Side-chain chemistry in a nanobody against carbon monoxide dehydrogenase

How can a binder cover a nonpolar surface while satisfying the polar groups scattered through it? That is the problem posed by this site on a Chloroflexota carbon monoxide dehydrogenase, of which the sequence here may be a single domain. Its strands and loops put alanine, glycine, leucine and methionine beside charged side chains and exposed backbone, where displacing water has a cost.

Target sequence: MKLNGAVNVSAPREEVWQLFMDPTQLCRVVPGCEQAQRVDDTHYEALLAVKIQFMTIRARAHGTLLEAREPDHLVAEMVGEPLAMAGAFRAHLVVDLIPISMTGGTEVRYTIELSMLGRLASLGEAIIRATANRLASQFAANVAQLFSAQAQEPGQR

Starting nanobody: DVQLVESGGGLVQAGGSLRLSCAASGFTLSSYGVYWGRQAPGKGREWVSDISRGGDETYYASSVKGRFTISRDNAKNTLYLQMNNLKPEDTALYYCVKLEFSWTGYNEVWGQGTQVTVSS

Co-folded model of the target and the binder:
């Protein structure tokens, strides 16, 4: 399953890049992220709680940073293991940060390839796609809100 | 080195019962996600049931809930599926499946399966 989208933020690429490189800040914008920490230079782990229809799936996620070309391109893999049920998910993430010359902001462009096994796969493609689209929309809104708040500086009077 | 061996399948009349076993070797069963799946003739693979690593939660596909019971014996390193009130639509090759995780992916390890055939 492949998903793509974009969000415009009012921060320069360098600030947006720091968000993606900091697990604590990234966790604030990832829907359902409860904890995240860096394990080493290219690995991180997280605890997620994702609502799918009427149930919450709690999972341990392991991330690997496959490519990082600061400040404009990264590739990552995320593998998730539900805590209670038997299942798995994998996401291949590509992110491009493109400057918006008119505003000094950044377009965050992303592609996610998602696959699942076990009970997660048994939910069916329609439910998973709807959930993934909702999470992607929430992520985009959270990123935009985060940088809107951070971009607040004392203005000229 | 990692093996999953299913047994306990057979031919049974509708309404009957069977107990499937999945003997694991080369790994500790309670340390991994392991589930029962099945594949009916001409159909895709279907997840049937799993049990949490702690053993305190069980999950079932809606088609088998109330009729099937999953259990695990850690001392014998064996997963079980008790199947009651069997129906012809339960006819399938039943597998246990081990999930393996790495930083960049996951793999499934399948047993060879045990055939369950339910006559009407």
């Amino acid at each position: 399953m492949k998903l793509n989208g974009a969000v415009n933020v009012s921060a320069p690429r360098e600030e947006v890049w720091q968000l993606f490189m900091d697990p604590t800040q990234l966790c604030r914008v990832v829907p359902g992220c409860e904890q995240a920490q860096r394990v080493d230079d290219t690995h991180y782990e997280a605890l997620l709680a994702v609502k799918i229809q009427f149930m919450t799936i709690r999972a341990r996620a392991h991330g690997t940073l496959l490519e990082a070309r600061e400040p404009d391109h990264l590739v990552a893999e995320m593998v998730g293991e539900p805590l209670a049920m038997a299942g798995a998910f994998r996401a291949h993430l590509v992110v491009d940060l493109i400057p918006i010359s008119m505003t000094g902001g950044t377009e965050v462009r992303y592609t996610i390839e998602l696959s699942m096994l076990g009970r997660l796969a048994s939910l069916g493609e329609a439910i998973i796609r709807a959930t993934a689209n909702r999470l992607a929309s929430q992520f985009a809104a959270n990123v935009a809100q985060l940088f809107s708040a951070q971009a607040q500086e004392p203005g000229q009077r | 080195d990692v093996q999953l061996v299913e047994s306990g399948g057979g031919l049974v009349q509708a309404g009957g019962s069977l107990r499937l076993s999945c003997a694991a070797s080369g790994f500790t069963l309670s340390s991994y996600g392991v589930y029962w799946g099945r594949q009916a003739p001409g159909k895709g693979r279907e997840w049937v049931s799993d049990i949490s690593r702690g053993g305190d939660e069980t999950y079932y596909a809606s088609s088998v809930k109330g009729r099937f019971t999953i259990s695990r014996d850690n001392a014998k390193n064996t997963l079980y599926l008790q199947m009651n009130n069997l129906k012809p639509e339960d006819t399938a090759l039943y597998y246990c499946v081990k999930l393996e995780f790495s930083w960049t992916g996951y793999n499934e390890v399948w047993g060879q399966g045990t055939q369950v055939t339910v006559s009407s």

All structures and binding outcomes here are predictions, with no measured affinities behind them. Residues are numbered sequentially along each chain, not by an antibody scheme, and belong to the nanobody unless marked as the target's. Each step is made from the best design so far and compared with it.

Step 1. What does W103R, in CDR3, do to the starting design?

Prediction: The variant scores below the start. W103 lies against target V39, H43 and H62, and its backbone hydrogen-bonds to target T64. Arginine cannot be placed reliably. Losing the broad indole surface may be the cost in this version of the loop.

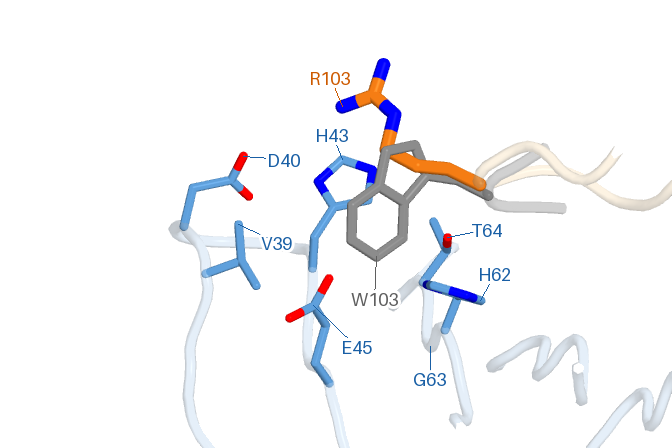
W103R near target V39, H43, H62 and T64, with the old side chain gray, the new one orange and target residues blue. In every panel, a dashed line is a polar contact in that particular model; a bond that most other predictions lack is treated as absent in the text.

Step 2. How does the CDR2 change Y59L fare?

Prediction: It is inferior by the score. Y59 rests against target M85 and R119, both of which can pair well with an aromatic face. Leucine's position is uncertain, but it may lack the flat surface these neighbours favor.

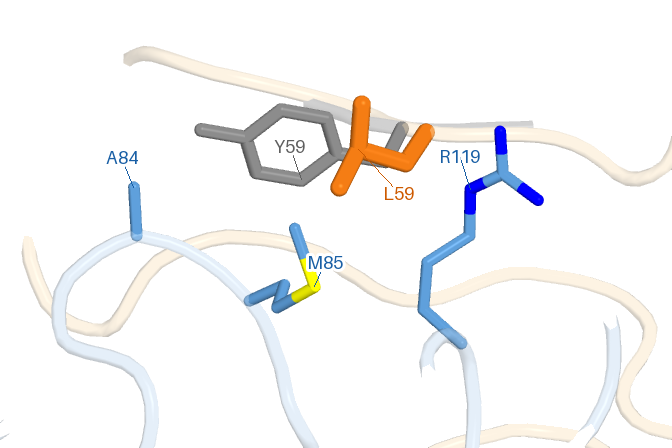
Y59L beside target A84, M85 and R119.

Step 3. What follows when E108F replaces a CDR3 acid with a ring?

Prediction: A much weaker binder is expected. E108 touches target L117, and no dependable arrangement emerges for phenylalanine. A leucine neighbour would seem to welcome a nonpolar ring, so this contact does not explain the result.

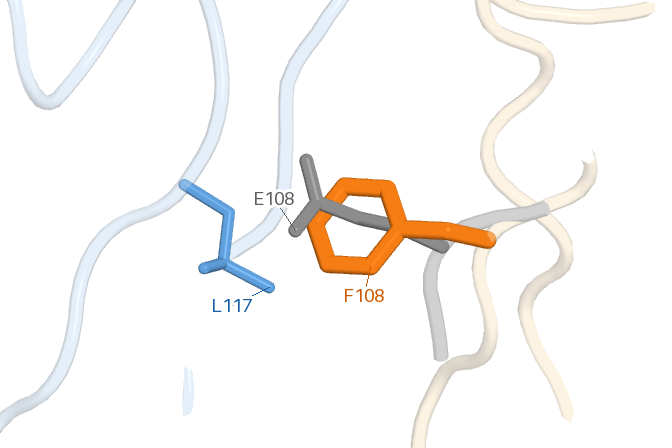
E108F next to target L117.

Step 4. How does Y59V, a smaller branched side chain in CDR2, compare?

Prediction: This too scores below the start, and its contacts are unresolved. With both leucine and valine falling short, tyrosine's reach or its ring probably matters beside target M85 and R119.

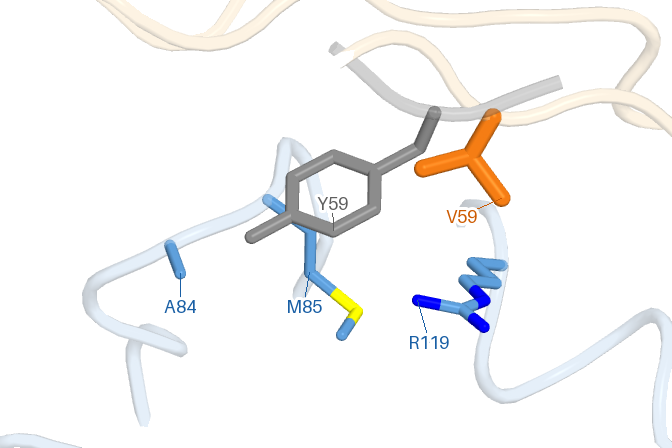
Y59V with target A84, M85 and R119.

Step 5. What is the effect of Y106M in CDR3?

Prediction: It is superior by the score and is carried forward. Y106 contacts target A88, F89, R90 and L117, with hydrogen bonds to target S115 and to the backbone of target S115 and M116. Methionine gives up those bonds but fits against all the same residues. Meanwhile L99 gains target A86 and L117, and T104 draws back from target T64. A flexible thioether may let the loop settle more comfortably than a rigid ring does.

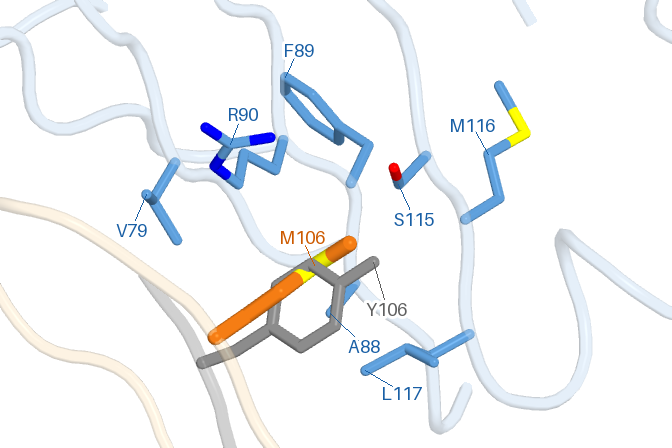
Y106M among target A88, F89, R90, S115, M116 and L117.

Step 6. Where does R53K/T104R, spanning CDR2 and CDR3, rank?

Prediction: It scores far below the best design so far. R53 forms a salt bridge with target E81 and hydrogen-bonds to the backbone of target P82 and L83, while T104 only grazes the surface near target R90. Neither replacement is located with confidence. Lysine may be unable to reproduce arginine's spread of bonds, or R104 may repel target R90.

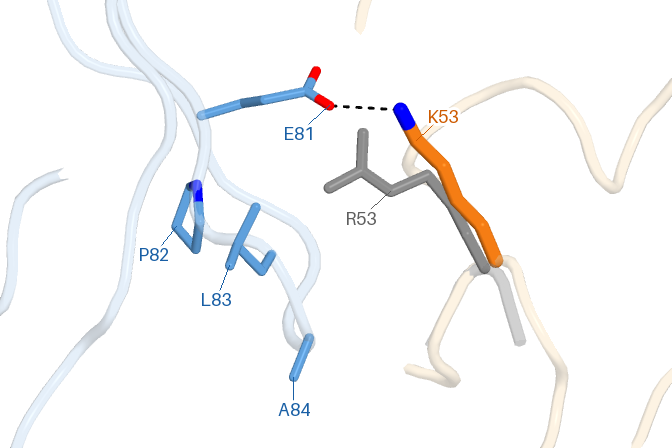
R53K facing target E81, P82, L83 and A84.

Step 7. What happens with L99N/G105R in CDR3?

Prediction: The pair is far inferior by the score. L99 covers target A86, G87 and L117, and G105 skims target V79 and R90. The new geometry is uncertain. A polar amide on a nonpolar patch could be costly, as could bulk and charge in place of glycine.

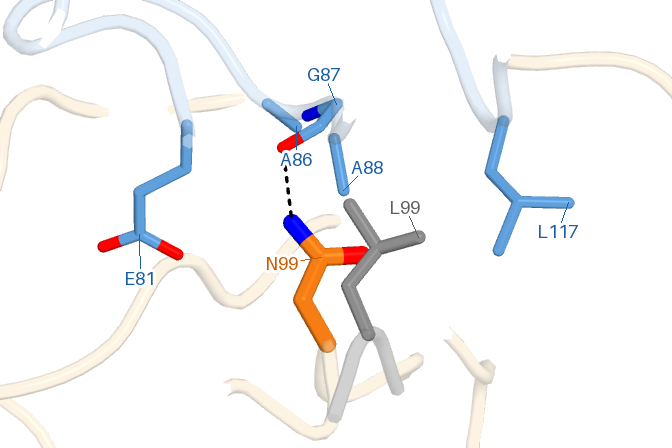
L99N near target A86, G87, A88 and L117.

Step 8. How does the design respond to Y35S/D50T, in CDR1 and CDR2?

Prediction: It is expected to be a far weaker binder. Y35 sits on target A86 and G118, while D50 touches target A86 and hydrogen-bonds to its backbone. The variant has no trustworthy placement. Serine may leave a gap and threonine may miss the bond, but their effects cannot be separated.

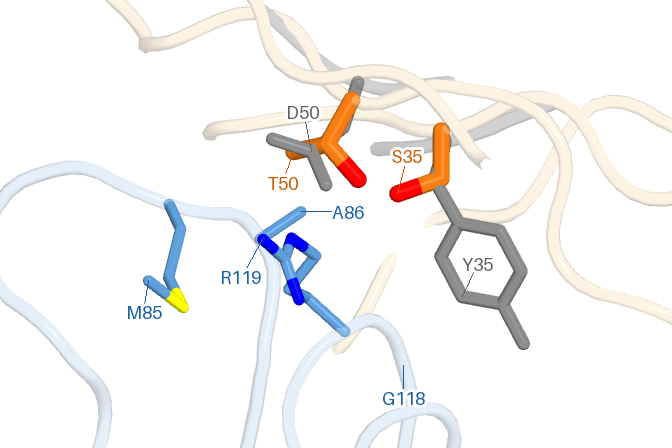
Y35S/D50T laid onto the earlier design's pose, with target M85, A86, G118 and R119.

Step 9. What comes of W103F, an exchange of aromatic residues in CDR3?

Prediction: The score falls far below that of the best design so far. Here W103 spans target V39, H43, H62 and G63, with its backbone bonded to target T64. Where phenylalanine sits is unclear, though aromatic character alone seems insufficient to replace tryptophan.

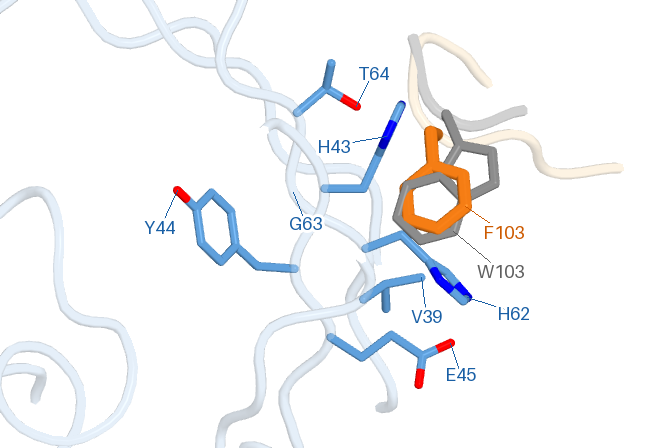
W103F beside target V39, H43, H62, G63 and T64.

Step 10. How does L99H, a single change in CDR3, turn out?

Prediction: Binding is predicted to be much weaker. Histidine is not reliably positioned, whereas leucine meets target A86, G87 and L117. Those residues offer no polar side chains, so an imidazole could shed water without finding a partner.

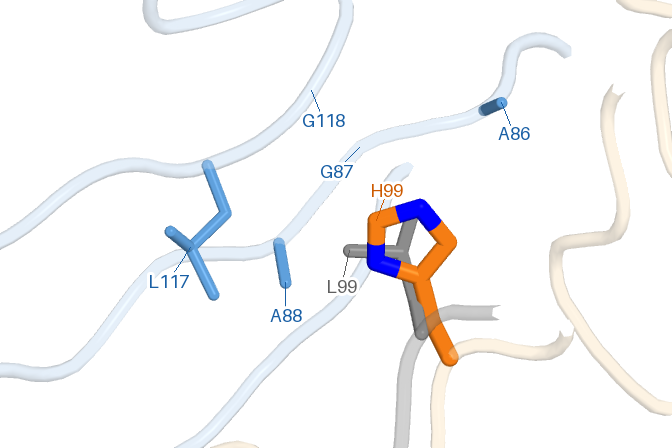
L99H with target A86, G87, L117 and G118.

Step 11. What does the CDR3 combination W103R/M106F do?

Prediction: By the score, it is far inferior. It removes both the indole beside target H43 and H62 and the methionine lying between target F89 and L117, leaving the binding geometry undetermined. A rigid ring at 106 may fit poorly, in keeping with step 5, but either change could contribute.

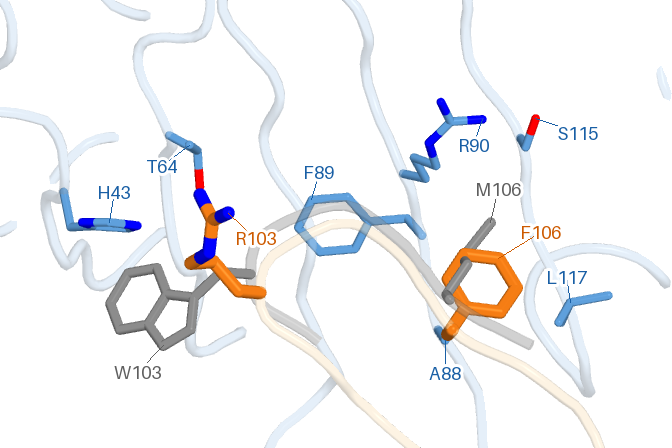
W103R/M106F with target H43, T64, F89, R90 and L117.

Step 12. Where does L99F/T104E, also in CDR3, stand?

Prediction: It scores far below the best design so far. Neither new side chain has a dependable location. Phenylalanine may crowd the space leucine fills by target A86, G87 and L117, or glutamate may be repelled by target E77, which T104 only brushes.

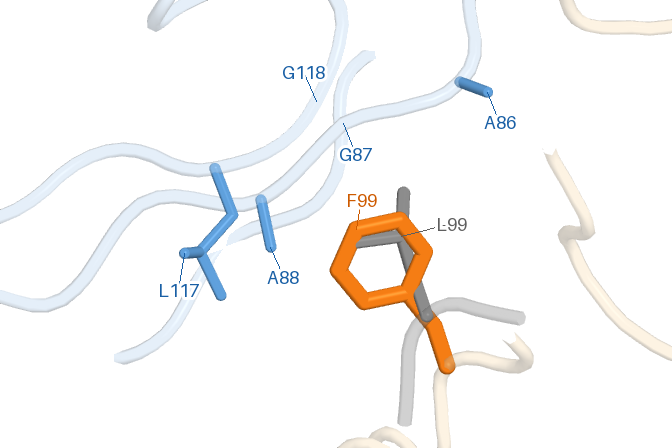
L99F beside target A86, G87, A88 and L117.

Step 13. What results from Y59V/F101P, across CDR2 and CDR3?

Prediction: The expected result is a much weaker binder. Y59 contacts target M85, and F101 lies over target V79, G80, E81 and A88. The new contacts cannot be assigned. Y59V is already unfavorable in step 4, and proline may add backbone strain.

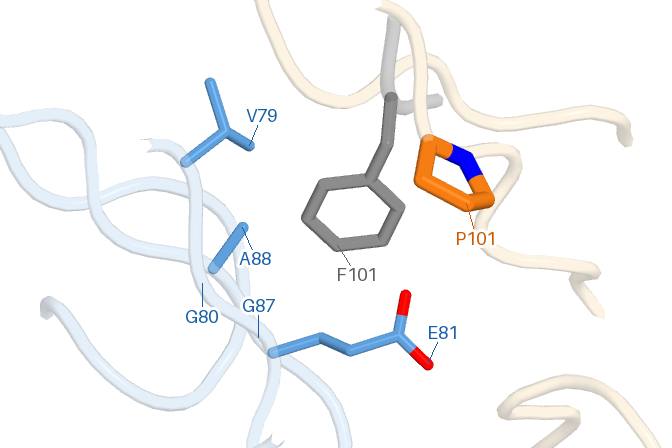
F101P near target V79, G80, E81 and A88.

Step 14. How does G105S, which adds a small side chain to CDR3, compare?

Prediction: It scores above the best design so far and joins Y106M. Serine, like glycine, makes only glancing contact with target V79 and R90, but neighbouring T104 regains its contact with target T64. The benefit may be indirect, through a less flexible loop.

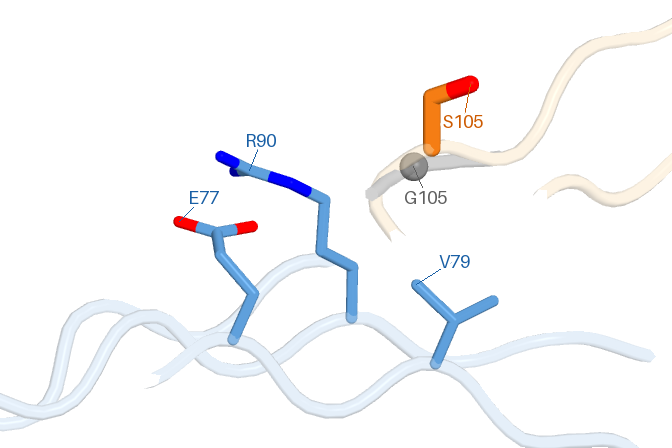
G105S near target E77, V79 and R90.

Step 15. What happens when D50I removes a charge from CDR2?

Prediction: The variant is far inferior by the score. D50 nestles against target M85 and A86 and hydrogen-bonds to the latter's backbone. Isoleucine's placement is doubtful, and its side chain cannot make that bond. Together with step 8, this suggests a specific polar requirement.

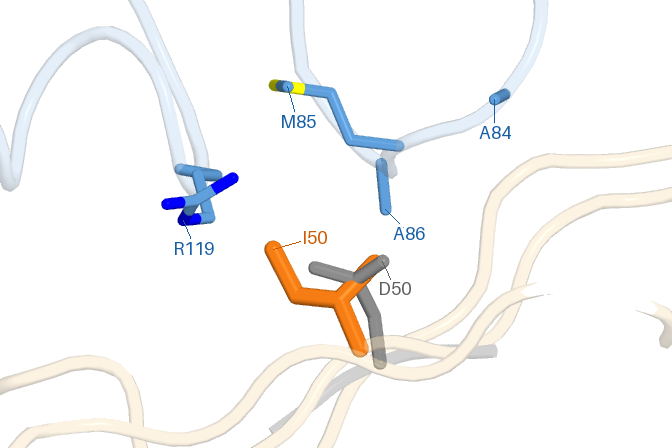
D50I laid onto the earlier design's pose, with target A84, M85, A86 and R119.

Step 16. What is the effect of S102P/N107F in CDR3?

Prediction: Much weaker binding is expected. S102 scarcely reaches target V79, and N107 is similarly marginal at target L117, so the old contacts explain little. Proline or the bulky ring might distort the loop, though there is no reliable structure to confirm it.

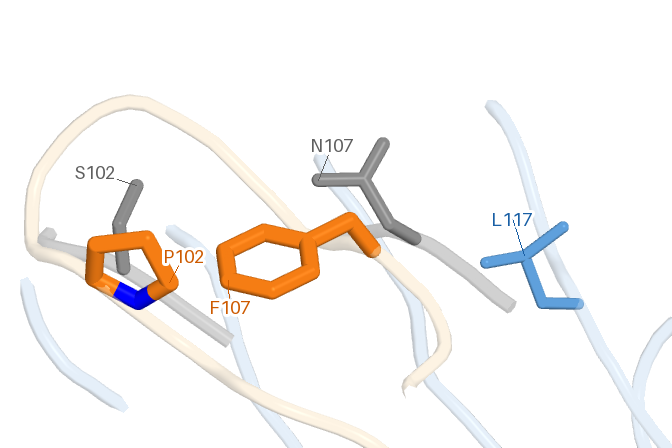
S102P/N107F with target L117.

Step 17. How does F101V/W103R, in the same loop, fare?

Prediction: It is superior by the score, and both changes are kept. V101 retains target E81 but loses phenylalanine's contacts with target V79 and A88. R103 retains only target H62, without the backbone bond to target T64. W47 also loses target S122, and T104 loses target T64. These losses do not explain the gain. Since W103R scores poorly in steps 1 and 11, its effect probably depends on the surrounding loop, but neither change can be credited alone.

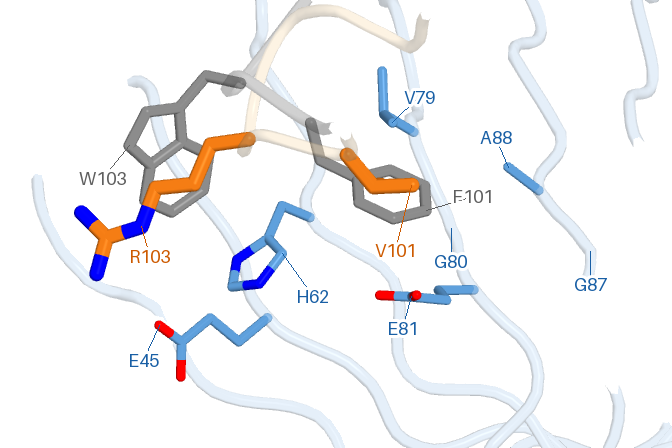
F101V/W103R with target E45, H62, V79, E81 and A88.

Step 18. What does M106E do by bringing an acid into CDR3?

Prediction: It scores below the best design so far, so methionine stays. Glutamate forms a salt bridge with target R90 and still touches target A88 and L117, while the T104 backbone gains a hydrogen bond to target R90. However, contacts with target F89, S115 and M116 disappear. The new polar bonds apparently do not repay the lost fit and the cost of stripping water from a carboxylate.

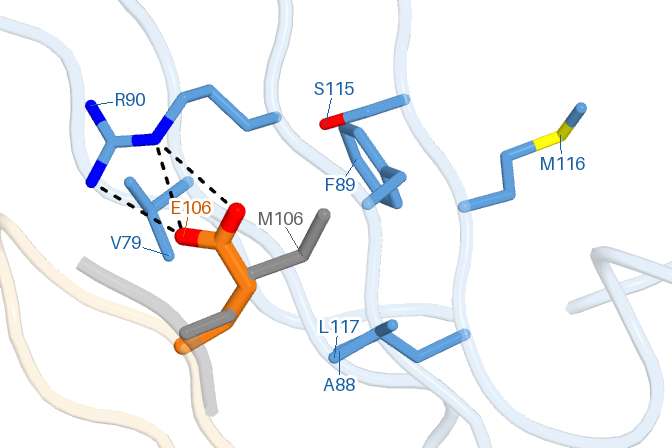
M106E among target A88, F89, R90, S115, M116 and L117.

The best design overall comes from step 17 and carries F101V/W103R/G105S/Y106M. It scores far above the start, and its interface is predicted with confidence.

Final nanobody: DVQLVESGGGLVQAGGSLRLSCAASGFTLSSYGVYWGRQAPGKGREWVSDISRGGDETYYASSVKGRFTISRDNAKNTLYLQMNNLKPEDTALYYCVKLEVSRTSMNEVWGQGTQVTVSS

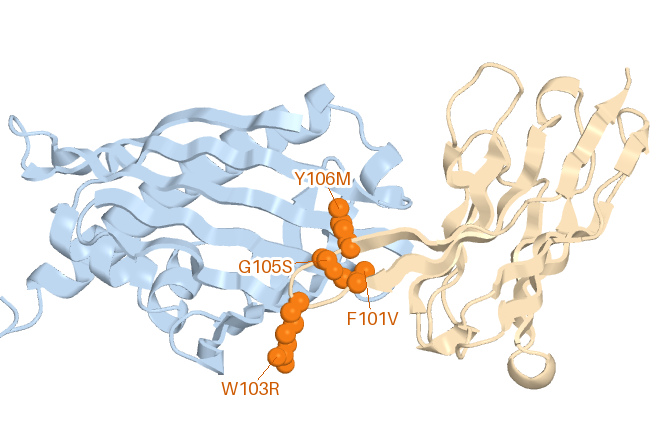
The final complex, with the target pale blue, the nanobody pale orange and side chains that differ from the start as orange spheres.

For this target, the predictions favor nonpolar, nonaromatic side chains at 99 and 106: leucine over target A86, G87 and L117, and methionine between target residues 88–90 and 115–117. Around them they favor R53 pairing with target E81 and nearby backbone, D50 bonding to the backbone of target A86, and tyrosine at 59 beside target M85. Y35, framework W47, S52 and E108 also line the interface. R53 and Y35 are changed only in pairs, and W47 and S52 never, so their individual importance is less certain.

In the middle of CDR3, the predictions favor serine at 105 and, in that setting, V101 together with R103. They argue against histidine at 99, leucine or valine at 59, isoleucine at 50, phenylalanine at 103 or 108, and trading methionine's fit at 106 for a salt bridge. Proline at 101 or 102 and charge at 104 also warrant caution, although each appears only alongside another change.